# Reading an Antibody Interface with Bacterial Glutaredoxin

The target is a bacterial glutaredoxin: MAAPVVIYTSRTCPFCLRAESLLKGKGVAFERRPIWRFLPGGRTPLAERFGAEHTSVPQIVIGETHVGGCDELVALERSGRLDDLLTGG

The starting antibody Fv, numbered sequentially along each chain, is: VH: EVQLVESGAEVKKPGSSVKVSCKASGYTFSNYAMHWVRQAPGQGLEWMGGIFLRIDKAMYAQKFQGRVTITADESTSTAYMELSSLRSEDTAVYYCAREDGLEMIGMDVWGQGTTVTVSS VL: QSALTQPASVSGSLGQSVTISCTGTSSDVGRLVFVSWYQQHPGKAPNLMIYEDTRPSGVSNRFSGSKSGNTASLTISGLQAEDEADYYCSSPSRSVPIVFGGGTKLTVL

Predicted structure:
């Protein structure tokens, strides 16, 4: 059973593109939630869900786990732990 | 053996366009990003843009936005960079370089470079 | 504006160690992540030497990478004549996937 994957993302964000490319390469479906990072209040969804210190993109949630951003996602992949998380482990 | 082989040198007039090809072999083309990097004589490396093939999206450096187009043909494992409205400042060596999007290992394989000379 | 700052040149004697720095100097590259280092000999394509703290296969263990705060460092130990080259750091930024430092010319004395 695959854990649900959500990425808070912006179209022109290079770290977002890299994170999305990684997730697609794992063969998992994921939901994109757009963040309008250059508009006033555009980061409010991030602050409300993750707190004031987590308003950068991307923000990735797998199952109930807040992974963080692109570098945290890559670290999970490099350590071999991402697959366990994606399968609900 | 992983290789990137670029098209031959070009001599161009100001105002024209150039399209450089980069033929990939020895790996699964669509699993990597392909970047284009240029180097003017005596100058440093300058990223122009790249295509993230797994998600079929291109990004460009602001300096080149509107003049550069980066595409790929997966059936021939070939990436292309087209630079329009050429100026003498565009005289440079143009490299393609691949990057693995899964592990962020940098640009691990480079083409040999294509010299583009823009002169009247 | 360059978002990554490197010294223009460094030098060292045969057998010594040198360190080349790469510093993020703007809000666009405030925190260095996924730093990579490239060696370029005259007339040749760049060659990947280090990504983060990992050496690609075939790169001498005399090359190492490290990072502290917003500064990454490439250290070359046991300098040899063939180490004389240009060295570039690279990192993604908030606005573009790839930013290069200005490059450092290493001279081996």
């Amino acid at each position: 059973m695959a854990a649900p994957v959500v990425i808070y993302t912006s179209r022109t964000c290079p770290f977002c593109l890299r994170a999305e490319s990684l997730l697609k390469g794992k063969g998992v479906a994921f939901e994109r939630r757009p963040i309008w990072r250059f508009l006033p209040g555009g980061r409010t969804p991030l602050a409300e869900r993750f707190g004031a210190e987590h308003t950068s993109v991307p923000q990735i949630v797998i199952g109930e786990t807040h992974v963080g951003g692109c570098d945290e996602l890559v670290a999970l992949e490099r350590s071999g732990r991402l697959d366990d998380l994606l399968t609900g482990g | 053996e992983v290789q990137l082989v670029e098209s031959g040198a070009e001599v161009k007039k100001p105002g024209s366009s150039v399209k450089v090809s980069c033929k990939a072999s020895g790996y699964t083309f669509s699993n990597y990003a392909m970047h284009w990097v240029r180097q003017a004589p005596g100058q440093g490396l300058e990223w122009m843009g790249g295509i993230f093939l797994r998600i079929d999206k291109a990004m460009y450096a602001q300096k080149f936005q509107g003049r550069v187009t980066i595409t790929a043909d997966e059936s021939t494992s070939t990436a292309y960079m087209e630079l329009s409205s050429l100026r003498s400042e565009d005289t440079a060596v143009y490299y393609c370089a691949r990057e693995d999007g899964l592990e962020m290992i940098g640009m691990d394989v480079w083409g040999q470079g294509t010299t583009v000379t823009v002169s009247s | 504006q360059s978002a990554l700052t490197q010294p223009a040149s460094v030098s060292g004697s045969l057998g010594q160690s040198v360190t080349i720095s790469c510093t993020g100097t703007s809000s666009d590259v405030g925190r260095l992540v996924f730093v990579s280092w490239y060696q370029q000999h005259p007339g040749k394509a760049p060659n990947l030497m280090i990504y983060e703290d990992t050496r690609p296969s075939g790169v001498s263990n005399r090359f190492s990478g490290s990072k502290s705060g917003n500064t990454a460092s490439l250290t070359i130990s046991g300098l040899q004549a063939e180490d004389e080259a240009d060295y570039y750091c690279s990192s993604p930024s908030r606005s573009v996937p790839i930013v290069f430092g200005g490059g450092t010319k290493l001279t081996v004395l």

All structures and binding outcomes here are computed predictions, not measurements.

## The surface around target Pro14, Arg18 and Val74

Heavy-chain Phe52, in CDR-H2, rests against target Arg18. What happens if we change Phe52 to Leu? The candidate underperforms the parent sequence by a wide margin in silico. No reliable pose emerges, but a flat aromatic ring probably supports the arginine better than a smaller, branched side chain can.

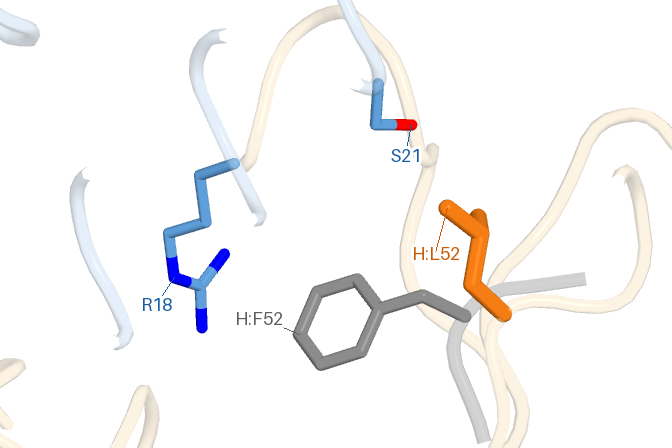
Heavy-chain Phe52 to Leu, overlaid on the parent pose, with the old side chain gray, the new one orange, and target Arg18 and Ser21 blue. Here and below, any dashes link polar atoms that lie close in one sampled model; the discussion ignores those that don't recur across predictions.

Light-chain Val96, in CDR-L3, only grazes target Pro14. How does Val96 to Glu fare? It underperforms in silico, and its placement is uncertain. A charge may be unwelcome beside the nonpolar proline ring.

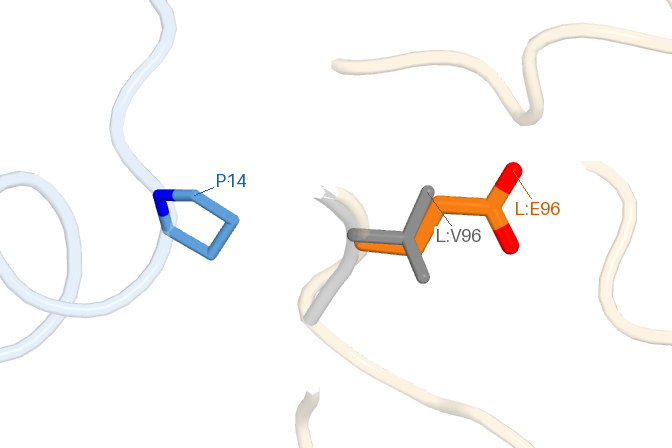
Light-chain Val96 to Glu, shown with target Pro14.

What about heavy-chain Met104 to Asp, in CDR-H3, where the methionine lies against target Arg18 and Val74 and makes a backbone hydrogen bond to Arg78? This candidate underperforms severely in silico, with no dependable pose. Despite the nearby arginines, the site seems to need a long nonpolar side chain more than a negative charge.

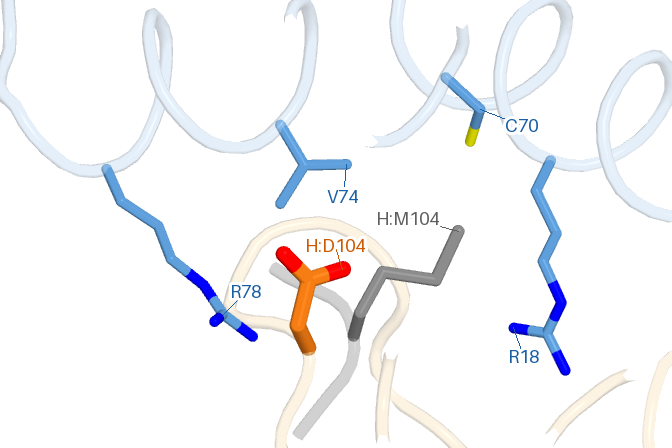
Heavy-chain Met104 to Asp, overlaid on the parent pose, with target Arg18, Val74 and Arg78.

Light-chain Tyr51, a framework residue, just brushes target Arg78. What follows from Tyr51 to Asp? In silico, it greatly underperforms the parent sequence and cannot be placed with confidence. So faint a contact does not explain the loss; the ring may also support neighboring loops.

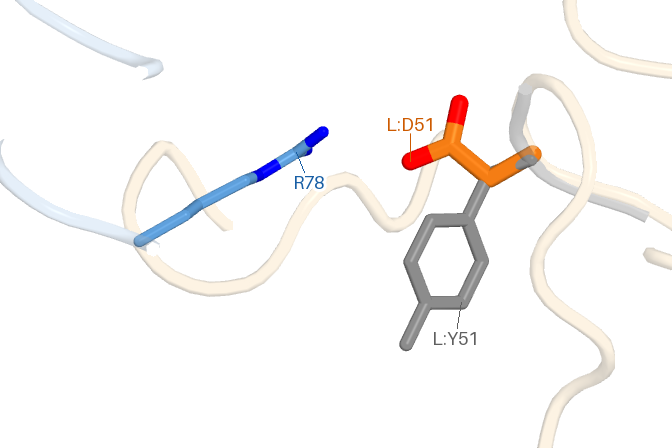
Light-chain Tyr51 to Asp, overlaid on the parent pose, with target Arg78.

In CDR-L1, light-chain Phe34 nestles among target Phe15, Cys70, Asp71 and Val74. What does Phe34 to Val do? The candidate underperforms heavily in silico. Its pose is unresolved, but valine is probably too short to span this patch.

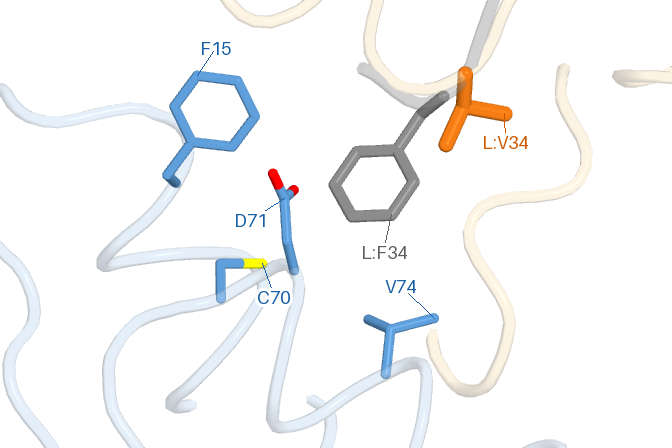
Light-chain Phe34 to Val, with target Phe15, Cys70, Asp71 and Val74.

And heavy-chain Met59 to Tyr, where the CDR-H2 methionine leans on target Pro14 and Leu17? It underperforms by a large margin in silico and yields no trustworthy structure. A rigid ring may not fit where a flexible chain does. The starting design remains the parent sequence.

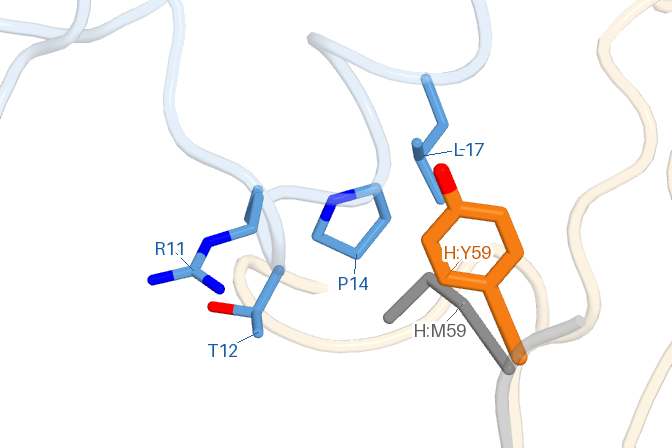
Heavy-chain Met59 to Tyr, overlaid on the parent pose, with target Thr12, Pro14 and Leu17.

## The heavy-chain loops and CDR-L3

Heavy-chain Glu103, in CDR-H3, makes a backbone hydrogen bond to target Arg78 and sits near target Glu77. How does Glu103 to Tyr compare? It outperforms the parent sequence in silico and is carried forward. The tyrosine lies against target Arg18 and Ser21, and the hydrogen bond is gone. The gain could come from this new packing or from ending the repulsion between the glutamates.

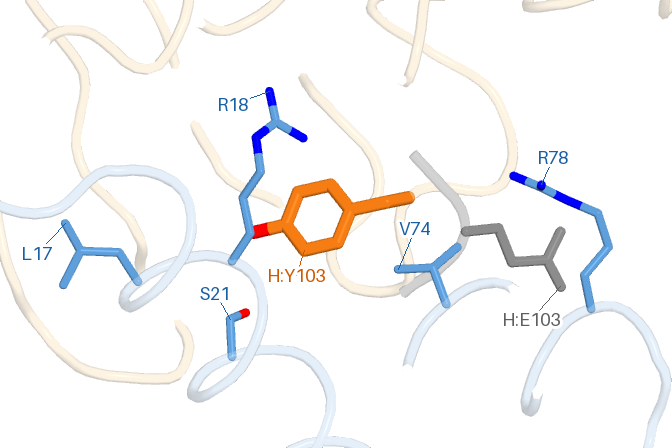
Heavy-chain Glu103 to Tyr, with target Arg18, Ser21, Val74 and Arg78.

Light-chain Arg94, in CDR-L3, lightly touches target Pro14, Phe15 and Arg37. What should we expect from Arg94 to Phe? Against the new parent sequence, it underperforms sharply in silico. No reliable pose is available, and the arginine's marginal contacts leave the loss unexplained.

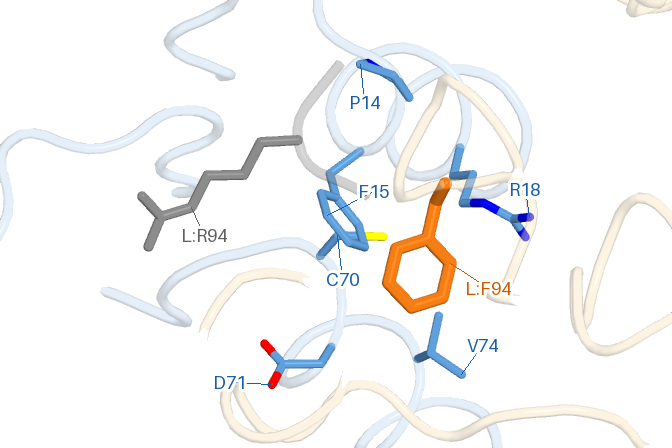
Light-chain Arg94 to Phe, overlaid on the parent pose, with target Pro14, Phe15 and Arg18.

In CDR-H2, heavy-chain Ile55 sits along a target helix at Leu17, Glu20 and Ser21. Where does Ile55 to Lys leave us? With a candidate that greatly underperforms in silico and has no settled pose. Lysine could in principle pair with Glu20, but compact nonpolar packing appears to matter more.

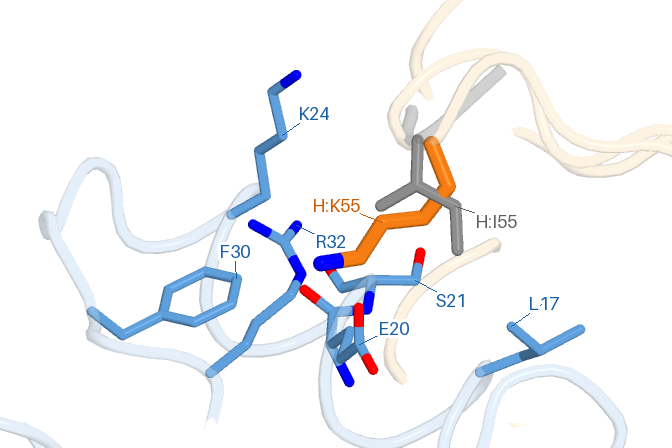
Heavy-chain Ile55 to Lys, overlaid on the parent pose, with target Leu17, Glu20 and Ser21.

Light-chain Pro97, in CDR-L3, contacts target Pro14 and makes a backbone hydrogen bond to target Arg18. What comes of Pro97 to Ala? The candidate outperforms in silico, so Ala97 joins heavy-chain Tyr103 in the parent sequence. Alanine keeps the same contacts, which therefore do not explain the gain. Perhaps the loop settles more easily without proline's constraint on the backbone.

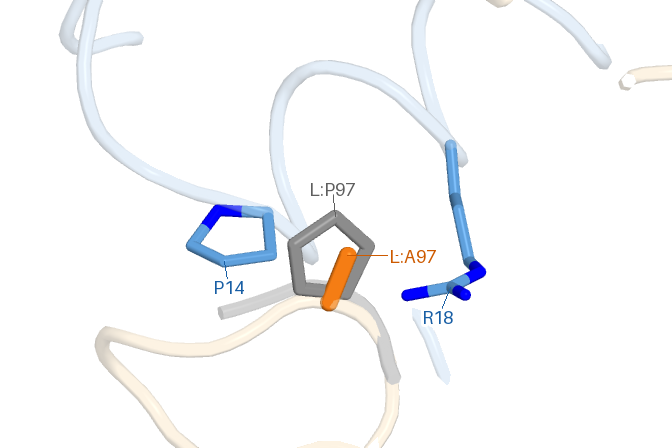
Light-chain Pro97 to Ala, with target Pro14 and Arg18.

Light-chain Arg94 now skims target Cys13, Pro14, Phe15 and Arg37. What of Arg94 to Tyr? In silico it underperforms by a wide margin. The tyrosine meets target Phe15, while heavy-chain Met59 loses contact with target Thr12. Accommodating the ring may shift the binder at a cost elsewhere.

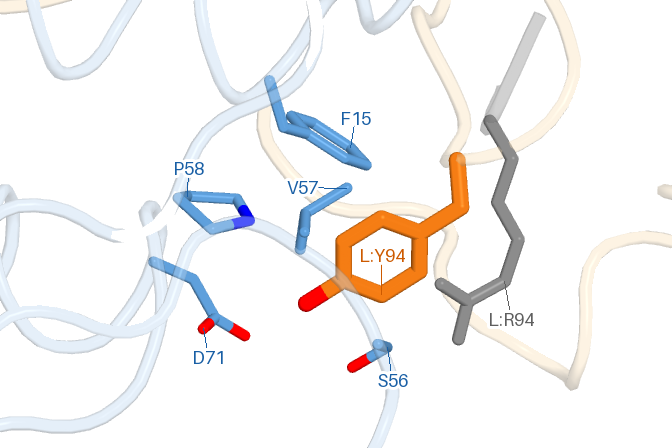
Light-chain Arg94 to Tyr, with target Phe15, Val57 and Asp71.

In the current parent sequence, heavy-chain Tyr103 only grazes target Val74 and Arg78. What happens with Tyr103 to Ala? The candidate performs about equally in silico, and tyrosine stays. Alanine makes a backbone hydrogen bond to Arg78, while heavy-chain Ile55 and Met59 lose contact with target Glu20 and Thr12, respectively. Since the ring is dispensable, the earlier gain probably comes mainly from removing glutamate.

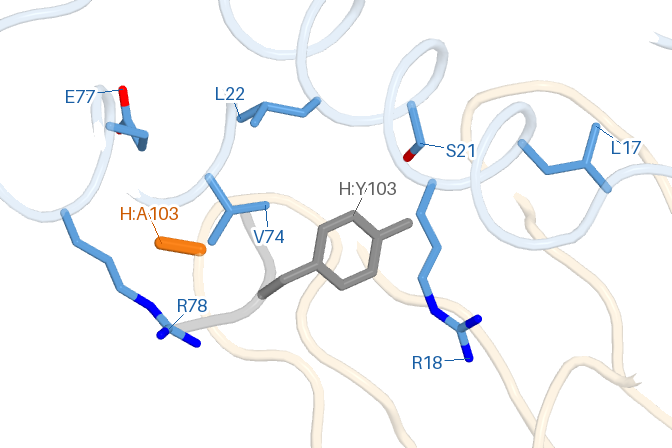
Heavy-chain Tyr103 to Ala, with target Val74, Glu77 and Arg78.

Heavy-chain Arg54, in CDR-H2, lies over target Ser21 and Gly25, with a backbone hydrogen bond to Lys24. How does Arg54 to Gly fare? It underperforms severely in silico. Glycine scarcely reaches Lys24, and heavy-chain Ile55 leaves Ser21, although heavy-chain Tyr103 gains a backbone hydrogen bond to target Arg78. Lost packing and a looser loop are both plausible causes.

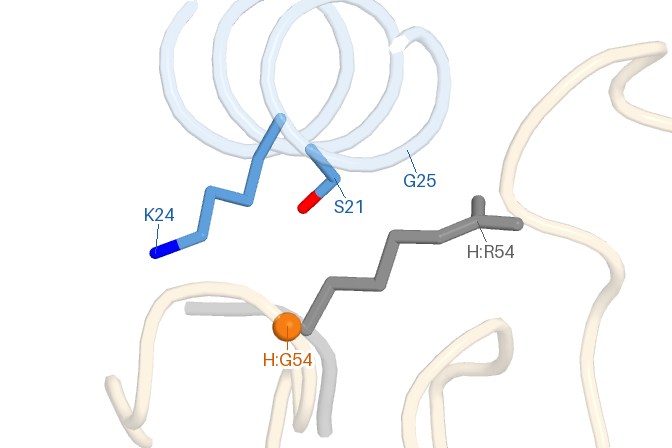
Heavy-chain Arg54 to Gly, with target Ser21, Lys24 and Gly25.

And light-chain Arg94 to Trp, at the fringe of target Cys13, Pro14, Phe15 and Arg37? This candidate underperforms heavily in silico, and its pose is uncertain. Phenylalanine, tyrosine and tryptophan all fare poorly here, suggesting that the position either lacks room for a ring or benefits from arginine's charge and flexibility.

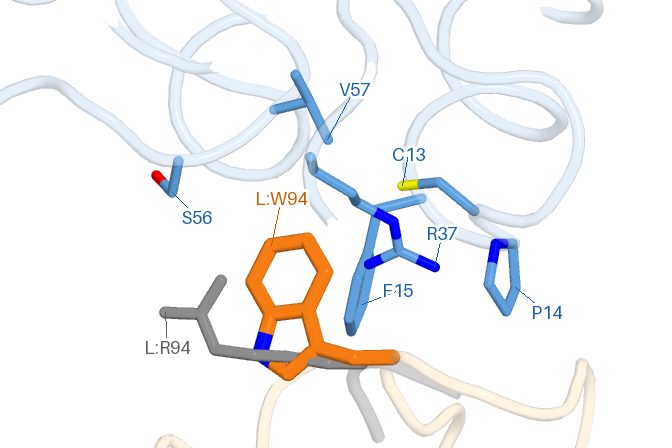
Light-chain Arg94 to Trp, with target Cys13, Pro14, Phe15 and Arg37.

## The light-chain face and neighboring CDR-H3

Light-chain Phe34 still contacts target Phe15, Cys70, Asp71 and Val74. How does Phe34 to Val behave in the current parent sequence? It again underperforms greatly in silico. Valine leaves that patch and merely brushes target Arg78. Light-chain Arg94 gains contact with Phe15 as light-chain Val33 loses it, and heavy-chain Ile55 parts from target Ser21 and Lys24. The ring thus seems to help position both chains.

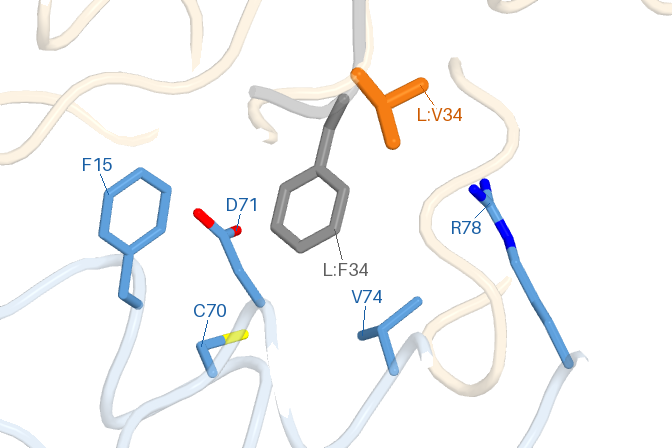
Light-chain Phe34 to Val, with target Phe15, Cys70, Asp71, Val74 and Arg78.

Light-chain Ile98, in CDR-L3, is just within reach of target Arg18. What does Ile98 to Arg bring? The substitution underperforms by a large margin in silico. It puts a positive charge beside Arg18, making repulsion the likely cause. Heavy-chain Ile55 and Met59 also lose their respective contacts with target Glu20 and Thr12.

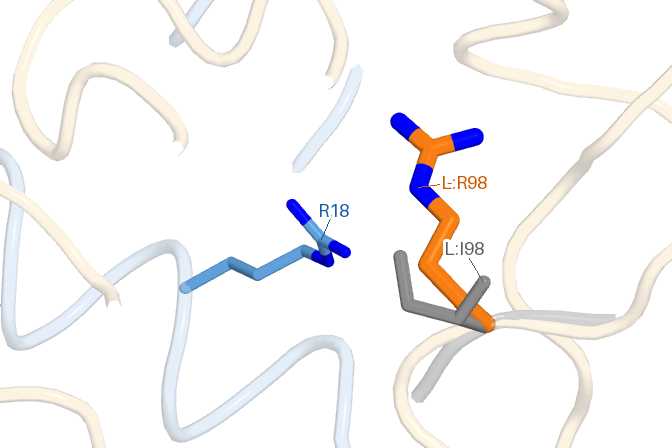
Light-chain Ile98 to Arg, with target Arg18.

Light-chain Tyr51 now rests against target Arg78. What if we change Tyr51 to Glu? The candidate underperforms in silico. Glutamate hardly touches the arginine and forms no salt bridge. Together with the aspartate result, this suggests that an opposite charge cannot replace the ring's packing.

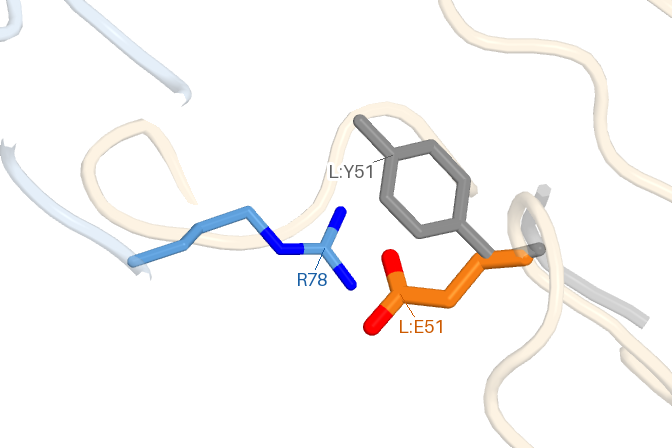
Light-chain Tyr51 to Glu, with target Arg78.

Heavy-chain Gly101, in CDR-H3, makes only glancing contact with target Ser21 and Leu22. How does Gly101 to Leu compare? It outperforms the parent sequence in silico and is kept. Leucine settles against Ser21, heavy-chain Tyr103 gains a backbone hydrogen bond to target Arg78, and light-chain Pro92 reaches target Arg18. Meanwhile, heavy-chain Arg54 loses its backbone hydrogen bond to target Lys24, and heavy-chain Ile55 leaves Ser21. Filling space beside the helix probably outweighs those losses.

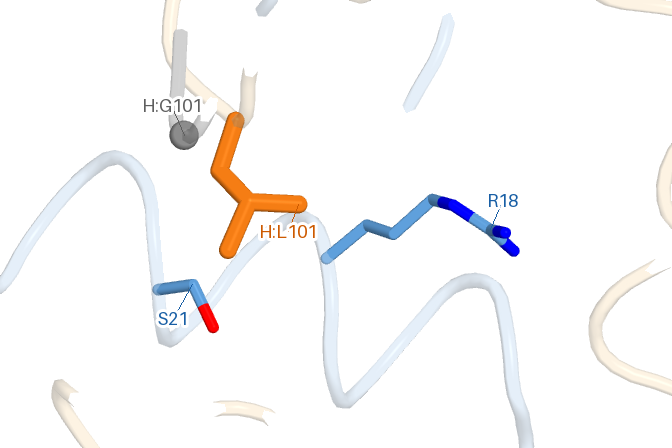
Heavy-chain Gly101 to Leu, with target Arg18 and Ser21.

## The whole interface

The best design combines heavy-chain Glu103 to Tyr, light-chain Pro97 to Ala and heavy-chain Gly101 to Leu. It far outperforms the starting design in silico, and its interface is predicted with confidence.

Its sequence is: VH: EVQLVESGAEVKKPGSSVKVSCKASGYTFSNYAMHWVRQAPGQGLEWMGGIFLRIDKAMYAQKFQGRVTITADESTSTAYMELSSLRSEDTAVYYCAREDLLYMIGMDVWGQGTTVTVSS VL: QSALTQPASVSGSLGQSVTISCTGTSSDVGRLVFVSWYQQHPGKAPNLMIYEDTRPSGVSNRFSGSKSGNTASLTISGLQAEDEADYYCSSPSRSVAIVFGGGTKLTVL

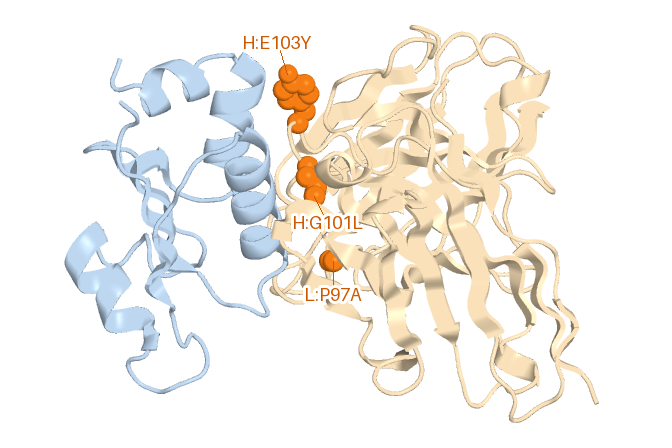
The final complex, with the target pale blue, the binder pale orange and the side chains that differ from the start as orange spheres.

So what does this glutaredoxin want from a binder? The predictions favor enclosing target Arg18 with an aromatic ring at heavy-chain Phe52, a long nonpolar side chain at heavy-chain Met104 and a salt bridge from heavy-chain Glu99, though that glutamate is never varied. Light-chain position 97 adds a backbone hydrogen bond, with alanine preferred to proline.

They also favor rings at light-chain Phe34, over target Phe15 and Val74, and at light-chain Tyr51, near target Arg78. Along the target helix from Pro14 to Gly25, they favor nonpolar heavy-chain Met59, Ile55 and Leu101, together with the long side chain of heavy-chain Arg54. Heavy-chain position 103, near target Glu77, does about equally well with tyrosine or alanine, both uncharged.

Predicted binding suffers with acids at heavy-chain 103 and 104 or light-chain 51 and 96, with positive charges at heavy-chain 55 or light-chain 98, and with tyrosine at heavy-chain 59 or aromatic rings in place of light-chain Arg94. Overall, the predictions favor preserving close packing and keeping like charges apart over adding a charge simply because an opposite one lies nearby.